# Design review: an antibody Fv against a Mycobacteriaceae ABM domain-containing protein

Target, an ABM domain-containing protein from Mycobacteriaceae: MTVTVILELRFKPDEVAAGRELMGRALQDTRAFDGNVRTDVLVDEDDEAHWLVYEIWETVEHDQAYRAFRAGEGKLTQLPPLLAAPPVKTRYVTSDI

Starting Fv, numbered sequentially along each chain: VH: QVQLVQSGAEVKKPGASVKVSCKASGYTDNNLDLNWMRQAPGQGLEWMGWINSIFNDITYADKFQGRVTFTLDTSISTAYMELSRLRSDDTAVYYCARLIDIEPSPNDDNDIWGQGTLVTVSS VL: DVVMTQSPLSLPVTLGQPASISCRSSQSPVEKGEGIILHWYLQKPGQSPQLLIYLTSFRYSGVPDRFSGSGSGTDFTLKISRVEAEDVGVYYCMQEYKTQATFGQGTKLEIK

Here is the predicted structure of the unmutated complex.
Amino acid sequence: MTVTVILELRFKPDEVAAGRELMGRALQDTRAFDGNVRTDVLVDEDDEAHWLVYEIWETVEHDQAYRAFRAGEGKLTQLPPLLAAPPVKTRYVTSDI
Amino acid sequence: QVQLVQSGAEVKKPGASVKVSCKASGYTDNNLDLNWMRQAPGQGLEWMGWINSIFNDITYADKFQGRVTFTLDTSISTAYMELSRLRSDDTAVYYCARLIDIEPSPNDDNDIWGQGTLVTVSS
Amino acid sequence: DVVMTQSPLSLPVTLGQPASISCRSSQSPVEKGEGIILHWYLQKPGQSPQLLIYLTSFRYSGVPDRFSGSGSGTDFTLKISRVEAEDVGVYYCMQEYKTQATFGQGTKLEIK
């Protein structure tokens, strides 16, 4: 069963370009990772520094494997200095509504 | 509610080994992601390493490489730290903890420490 | 090996006054193209450590806004704008660099 993960990022205003560059490289790995169905960056139309990274994974286990990669050798150590607020990650299941 | 409950205090002789357990409860999945720390009496915190059940990834602090072993039993949600060739300066309180990640989740407990396990090494 | 140098090691403070604690990493992330992840913990007497500040500057849930963190490169600072009695304990910085983590030596904060 697929799962959806939303990562909310709030960049410092003067770091948006650096954020674009970093996340552009990082999300190549994400999209190539086993079980990634899709990954999109949604930019708030009223605030270019406010993003949602929208991810769909084939299974919870695929998401867990990806998170383990990002907790270890794939850790994005360059990301926190670019942020105005802490990143927030939430996993969702699809409703039958 | 996520909790980490550690095994009880131990007294060991120099040259022996000790194995400390850390049982996780309240987790909604079976992914154990735990750090081990120690604190000698009157001293500061010292990181010993990290283990994750996904890919069985293990990292030991350089100081403990060759003396410490981390293992997991995911069927009972329990992690173990074994320290060998004990010396008197290994006397410490040993902690397991789930430490905060770069991408913390508001739905998860993100900084949880066990109660600590006193290991005393004396002749 | 990475060393985290914390100062001061002992910090007596009058209630209501500000306090400042610094940490310096022996590792330069700019030279290696990698960042330093830095957290601050408080260990109150008889308790396990508790997280105060993560990723240099973000307050953990439930931490009062009188605590703030800052830093860049190898130099990091924790500030308490007005020290209260419940702030007594030992403060630790912890760095993550590559696959290793390292605690500072600790700063014992006491009310004088």
């Amino acid at each position: 069963m697929t799962v959806t993960v939303i990562l909310e990022l709030r960049f410092k205003p003067d770091e948006v370009a650096a954020g674009r560059e970093l996340m552009g490289r990082a999300l190549q790995d994400t999209r190539a990772f086993d079980g990634n169905v899709r990954t999109d960056v949604l930019v708030d139309e009223d605030d270019e520094a406010h993003w949602l990274v929208y991810e769909i994974w084939e299974t919870v286990e695929h998401d867990q494997a990806y998170r383990a990669f990002r907790a270890g050798e794939g850790k994005l150590t360059q990301l926190p200095p670019l942020l105005a607020a802490p990143p927030v990650k939430t996993r969702y299941v699809t409703s039958d509504i | 509610q996520v909790q980490l409950v550690q095994s009880g205090a131990e007294v060991k002789k120099p040259g022996a080994s000790v194995k400390v357990s850390c049982k996780a409860s309240g987790y909604t999945d079976n992914n154990l992601d735990l750090n081990w720390m120690r604190q000698a009496p009157g001293q500061g915190l010292e990181w010993m390493g990290w283990i994750n059940s996904i890919f069985n990834d293990i990292t030991y602090a350089d100081k403990f490489q060759g003396r410490v072993t981390f293992t997991l039993d995911t069927s009972i949600s329990t992690a173990y730290m074994e320290l060998s060739r004990l010396r008197s300066d290994d006397t410490a309180v040993y902690y397991c903890a789930r430490l905060i990640d770069i991408e913390p989740s508001p739905n998860d407990d993100n900084d949880i420490w066990g109660q600590g396990t006193l290991v005393t090494v004396s002749s | 090996d990475v060393v985290m140098t914390q100062s001061p090691l002992s910090l007596p403070v009058t209630l209501g006054q500000p306090a400042s604690i610094s940490c310096r990493s022996s590792q330069s992330p700019v030279e290696k193209g990698e960042g330093i992840i830095l957290h601050w913990y408080l260990q109150k007497p008889g308790q396990s450590p508790q997280l105060l500040i993560y990723l240099t500057s973000f307050r953990y849930s439930g931490v009062p806004d009188r605590f703030s963190g800052s830093g860049s490169g190898t130099d990091f600072t924790l500030k308490i704008s007005r020290v209260e009695a419940e702030d007594v304990g030992v403060y630790y910085c912890m760095q993550e660099y590559k696959t290793q983590a390292t605690f500072g030596q600790g700063t014992k904060l006491e009310i004088k």

All structures and outcomes here were predicted computationally, and none has been tested by experiment.

## Heavy Asp29 to Asn, heavy Pro106 to Ile, light Phe58 to Leu

In the starting design, heavy Asp29 hydrogen-bonded to target Gln64, heavy Pro106 rested on target Val88, and light Phe58 covered target Leu83, Ala84, Ala85 and Pro86. With the three changes, predicted affinity decreased.

Heavy Asn29 touched Gln64 without the hydrogen bond, and light Leu58 reached only Pro86. These losses may have outweighed a new backbone bond from heavy Ile106 to target Lys89.

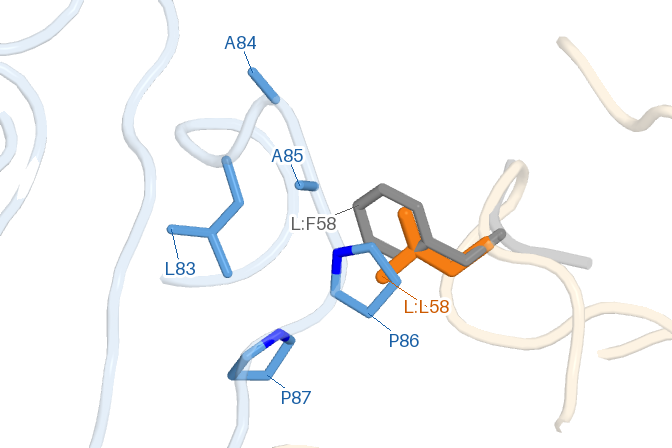
Light Phe58 to Leu beside target Leu83 through Pro87, with the old side chain gray, the new one orange and target residues blue. Only one of the repeated predictions is pictured each time, with dashes for its possible hydrogen bonds; some don't hold up in repeat predictions, and the text doesn't count them.

## Heavy Asp29 to Glu, heavy Ser105 to Ile, light Tyr54 to Asp

Heavy Asp29 bonded to target Gln64 and heavy Ser105 to the target Lys89 backbone, while light Tyr54 lay against target Pro86. This mutant was a poorer predicted binder.

Heavy Glu29 kept its bond and added a salt bridge to target Arg91. However, heavy Ile105 exchanged a hydrogen bond for contact with target Arg67, and light Asp54 had no lasting partner. Either loss could have contributed.

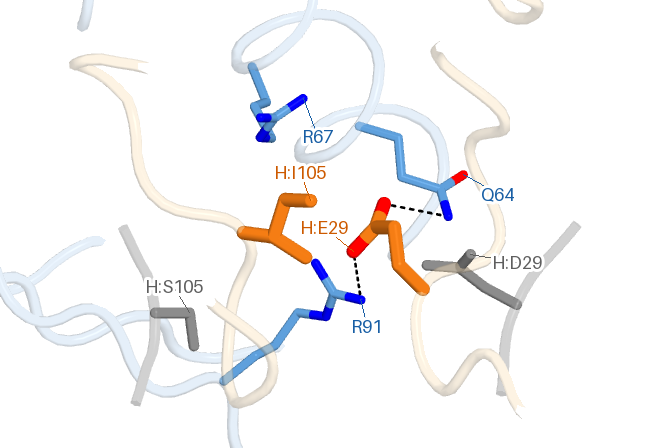
Heavy Asp29 to Glu and Ser105 to Ile near target Gln64, Arg67 and Arg91, with the old binder overlaid on the new pose.

## Heavy Phe55 to Leu

Heavy Phe55, in CDR-H2, sat against the target's helical Ala65 and Ala68. Leucine increased predicted affinity, and the mutant became the baseline.

Leu55 kept these contacts and added target Phe69, while neighboring heavy Ile54 reached target Gln64. The smaller side chain probably fitted the helix better than a rigid ring.

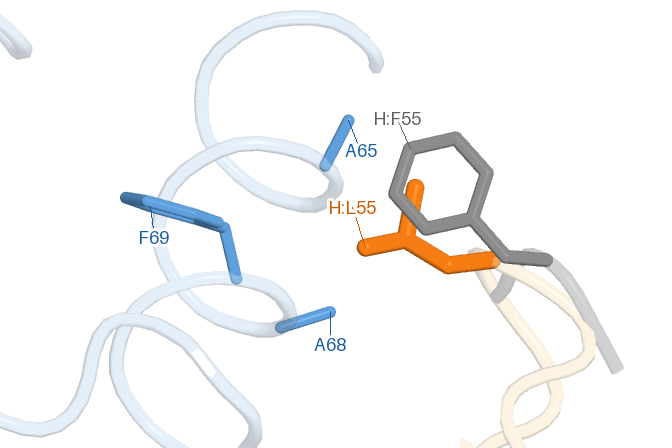
Heavy Phe55 to Leu beside target Ala65, Ala68 and Phe69.

## Light Lys98 to Pro

Light Lys98, in CDR-L3, had no persistent contact with the target. The proline mutant was a better predicted binder and was carried forward.

Pro98 met target Glu73 and Thr77. Hydrogen bonds also appeared from the backbones of light Tyr97 and heavy Pro104 to target Lys75 and Lys89, respectively. Proline restricts backbone motion and may have held the loop in a favorable shape.

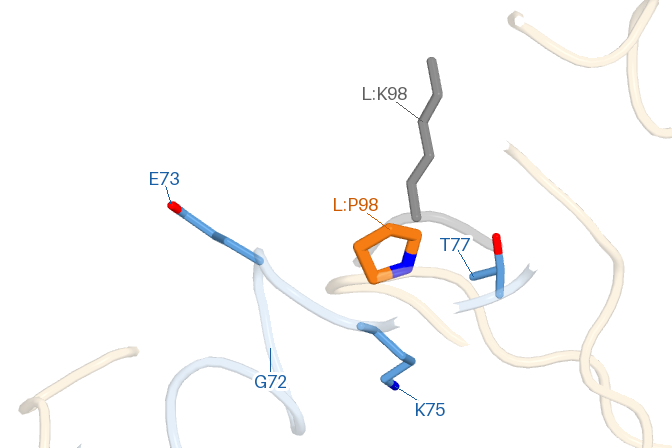
Light Lys98 to Pro near target Gly72, Glu73, Lys75 and Thr77.

## Light Gly35 to Tyr

The backbone of light Gly35, in CDR-L1, hydrogen-bonded to target Thr77. Predicted affinity fell with tyrosine.

Tyr35 touched target Thr77, Gln78 and Pro81, but the backbone bond disappeared, as did that of light Tyr97. Glycine may have allowed a loop geometry worth more than the added packing.

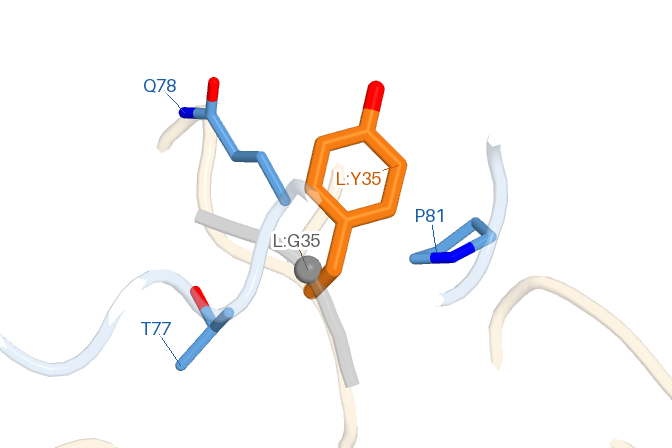
Light Gly35 to Tyr beside target Thr77, Gln78 and Pro81.

## Light Ile37 to Met, Phe58 to His and Tyr97 to Thr

Light Ile37 contacted target Lys75 and Thr77, light Phe58 covered target Leu83 through Pro86, and the light Tyr97 backbone bonded to Lys75. Changing all three decreased predicted affinity sharply.

The mutant could not be placed reliably on the target, so no contacts explained the drop. Polar histidine facing a nonpolar patch was one possible cause.

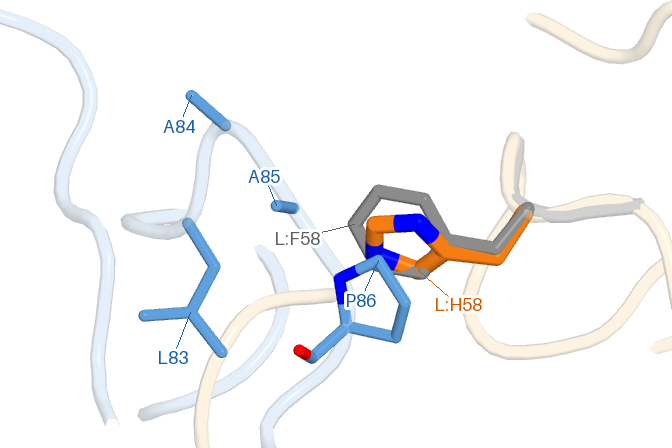
Light Phe58 to His near target Leu83 through Pro86, with the mutant overlaid on the baseline pose.

## Light Glu96 to Asp

Light Glu96, in CDR-L3, formed a salt bridge with target Lys75. Shortening it gave a poorer predicted binder.

Asp96 kept the bridge, but light Tyr97 lost its backbone bond to that lysine. The shorter acid may have pulled the loop out of position, a cost that a new bond from light Glu34 to target Thr77 apparently did not repay.

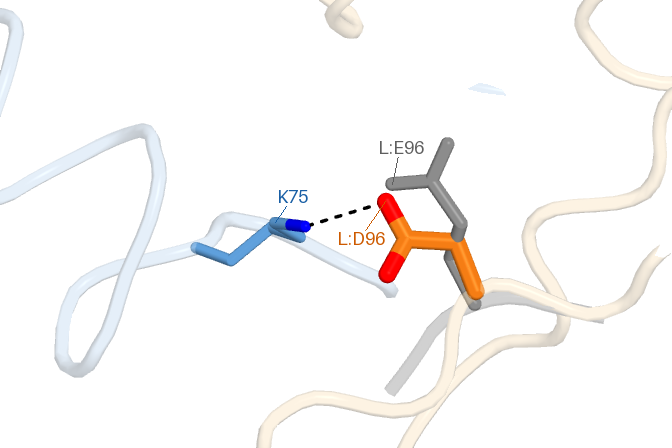
Light Glu96 to Asp beside target Lys75.

## Heavy Ser105 to Asp

Heavy Ser105, in CDR-H3, hydrogen-bonded to the backbone of target Lys89. Aspartate left predicted affinity about the same, and the baseline stood.

Asp105 lay against Lys89 without that bond, suggesting that the serine hydroxyl was replaceable.

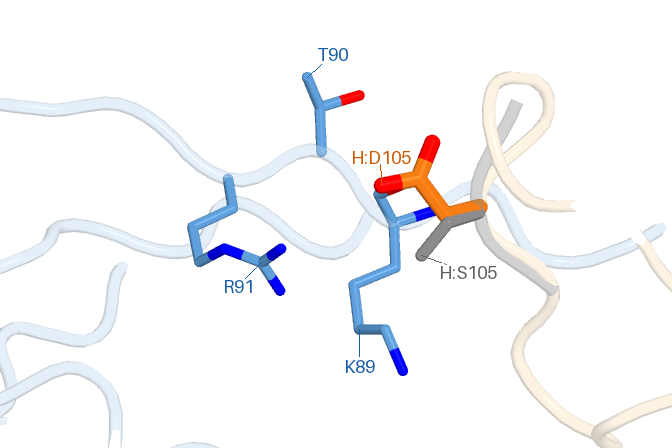
Heavy Ser105 to Asp near target Lys89, Thr90 and Arg91.

## Light Phe58 to Trp

Light Phe58, in CDR-L2, spanned the target loop from Leu83 to Pro86. With tryptophan there, predicted affinity decreased.

Trp58 retained Ala84 through Pro86 but lost Leu83. The larger ring probably sat less neatly on this nonpolar stretch.

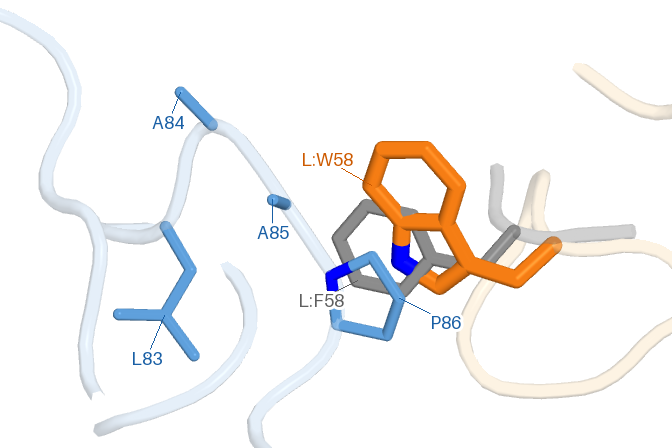
Light Phe58 to Trp beside target Leu83, Ala84, Ala85 and Pro86.

## Light Pro98 to Asn

Light Pro98 rested against target Glu73 and Thr77. Asparagine made a poorer predicted binder.

Asn98 held no stable contact, and the hydrogen bonds from light Tyr97, heavy Pro104 and heavy Ser105 to the target vanished. This supported the idea that proline organized the interface in a way that neither lysine nor asparagine could.

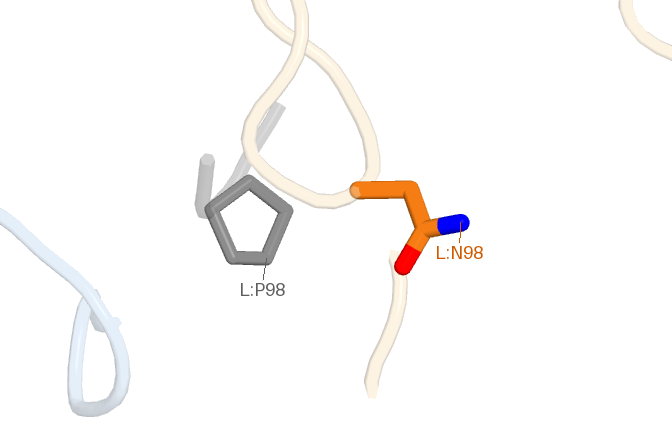
Light Pro98 to Asn, with the old binder overlaid on the new pose and no target residue near enough to draw.

## Heavy Pro104 to Trp

Heavy Pro104, in CDR-H3, shared a backbone-to-backbone hydrogen bond with target Lys89. Predicted affinity was essentially unchanged by tryptophan, and proline stayed.

Trp104 made the same bond with no additional packing, so its bulk seemed to contribute little.

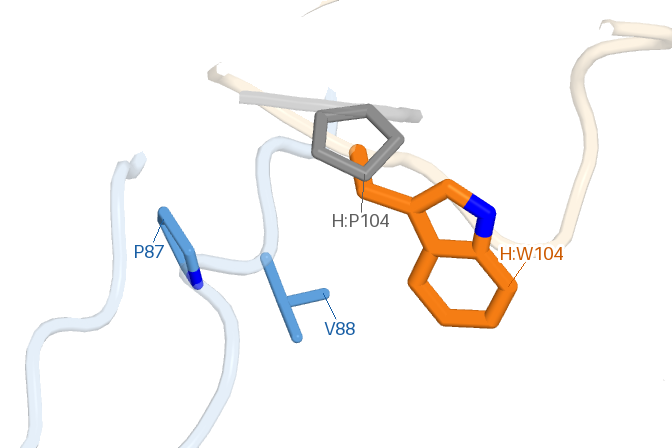
Heavy Pro104 to Trp near target Pro87 and Val88.

## Heavy Pro104 to Glu

The same proline, bonded through its backbone to target Lys89, was next changed to glutamate. Predicted affinity held roughly level, and the change was not kept.

Glu104 only grazed target Pro87, and neighboring contacts with target Leu7 and Val88 were lost. Heavy Ser105 moved its bond from the Lys89 backbone to that of Pro87, perhaps compensating.

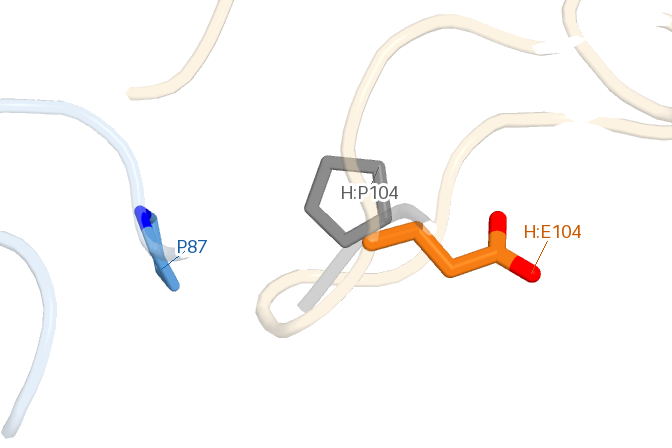
Heavy Pro104 to Glu beside target Pro87.

## Light Gly33 to Gln, Gly35 to Lys and Leu55 to Ile

Light Gly33 brushed target Thr77 and Gln78, the light Gly35 backbone bonded to Thr77, and light Leu55 contacted target Pro80. The combined mutant was a far poorer predicted binder.

Gln33 found no steady partner, while Ile55 stayed on Pro80. Lys35 formed a salt bridge with target Glu15 and touched target Pro81, but lost the Thr77 bond. That loss echoed the Tyr35 mutant, although no single change could be blamed here.

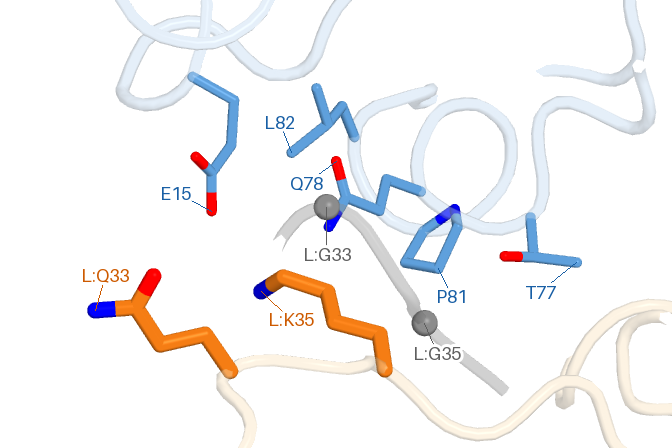
Light Gly35 to Lys and Gly33 to Gln near target Glu15, Thr77, Gln78, Pro81 and Leu82.

## Heavy Ile102 to Ser

Heavy Ile102, in CDR-H3, leaned on target Leu76. Serine made little difference to predicted affinity and was not adopted.

Ser102 had only a faint contact with target Pro87, so packing against Leu76 was probably dispensable.

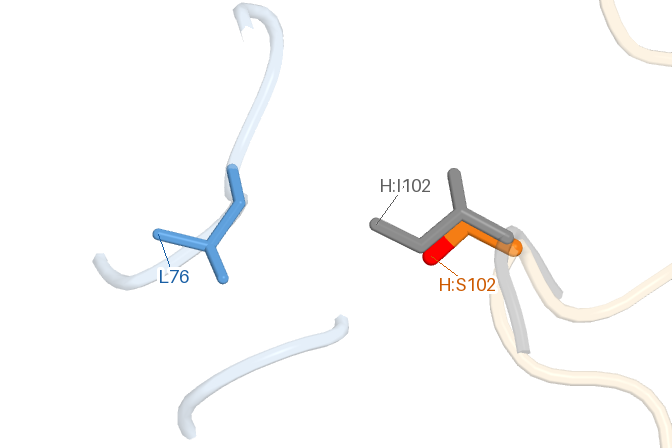
Heavy Ile102 to Ser near target Leu76.

## Heavy Asn52 to Gln, light Gly33 to Asp, light Gln100 to Arg

Heavy Asn52 scarcely reached target Ala68, light Gly33 skimmed target Thr77 and Gln78, and light Gln100 had no regular target contact. Predicted affinity increased, and all three changes entered the baseline.

Heavy Gln52 packed against Ala68 and hydrogen-bonded to its backbone, while light Asp33 formed a salt bridge with target Arg25. Light Arg100 still lacked a target partner, though adjacent light Thr99 gained target Gly72. Longer reach and complementary charge were plausible reasons, but none of the changes was tested alone.

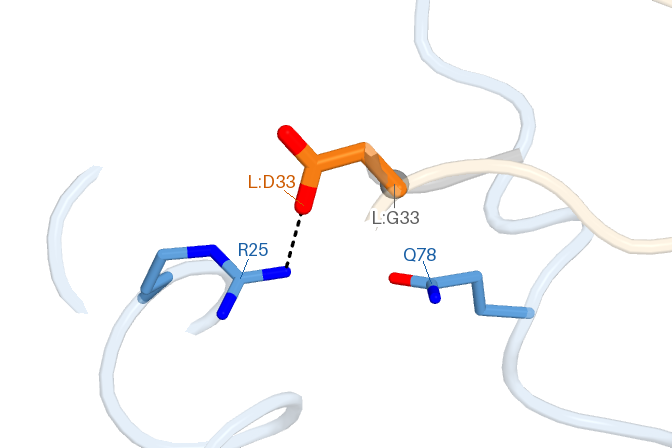
Light Gly33 to Asp near target Arg25 and Gln78.

## The final design and what the predictions favor

This last baseline was the best design and a far better predicted binder than the start. It carried heavy Asn52 to Gln and Phe55 to Leu, with light Gly33 to Asp, Lys98 to Pro and Gln100 to Arg.

Final Fv: VH: QVQLVQSGAEVKKPGASVKVSCKASGYTDNNLDLNWMRQAPGQGLEWMGWIQSILNDITYADKFQGRVTFTLDTSISTAYMELSRLRSDDTAVYYCARLIDIEPSPNDDNDIWGQGTLVTVSS VL: DVVMTQSPLSLPVTLGQPASISCRSSQSPVEKDEGIILHWYLQKPGQSPQLLIYLTSFRYSGVPDRFSGSGSGTDFTLKISRVEAEDVGVYYCMQEYPTRATFGQGTKLEIK

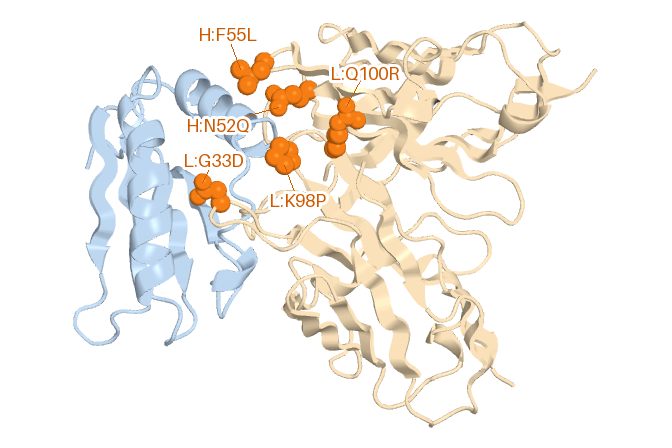
The final complex, with the target pale blue, the binder pale orange and side chains that differ from the start as orange spheres.

The predictions favored closely fitted nonpolar side chains: leucine at heavy 55 against the target helix around Ala68, and phenylalanine at light 58 across target Leu83 through Pro86. Along target Glu73 through Thr77, they preferred proline at light 98, glycine at light 35 with its backbone bond, and the longer acid, glutamate, at light 96 opposite Lys75. Heavy Gln52, light Asp33 and light Arg100 were supported only as a set.

CDR-H3 lay along target Pro87 through Lys89, with heavy Glu103 bridging to target Arg67. Single changes at heavy 102, 104 and 105 were tolerated without predicted gain. The changes to avoid were adding bulk at light 35 or 58, shortening light Glu96 and replacing light Pro98. New salt bridges did not rescue mutants that also gave up existing backbone bonds and packing.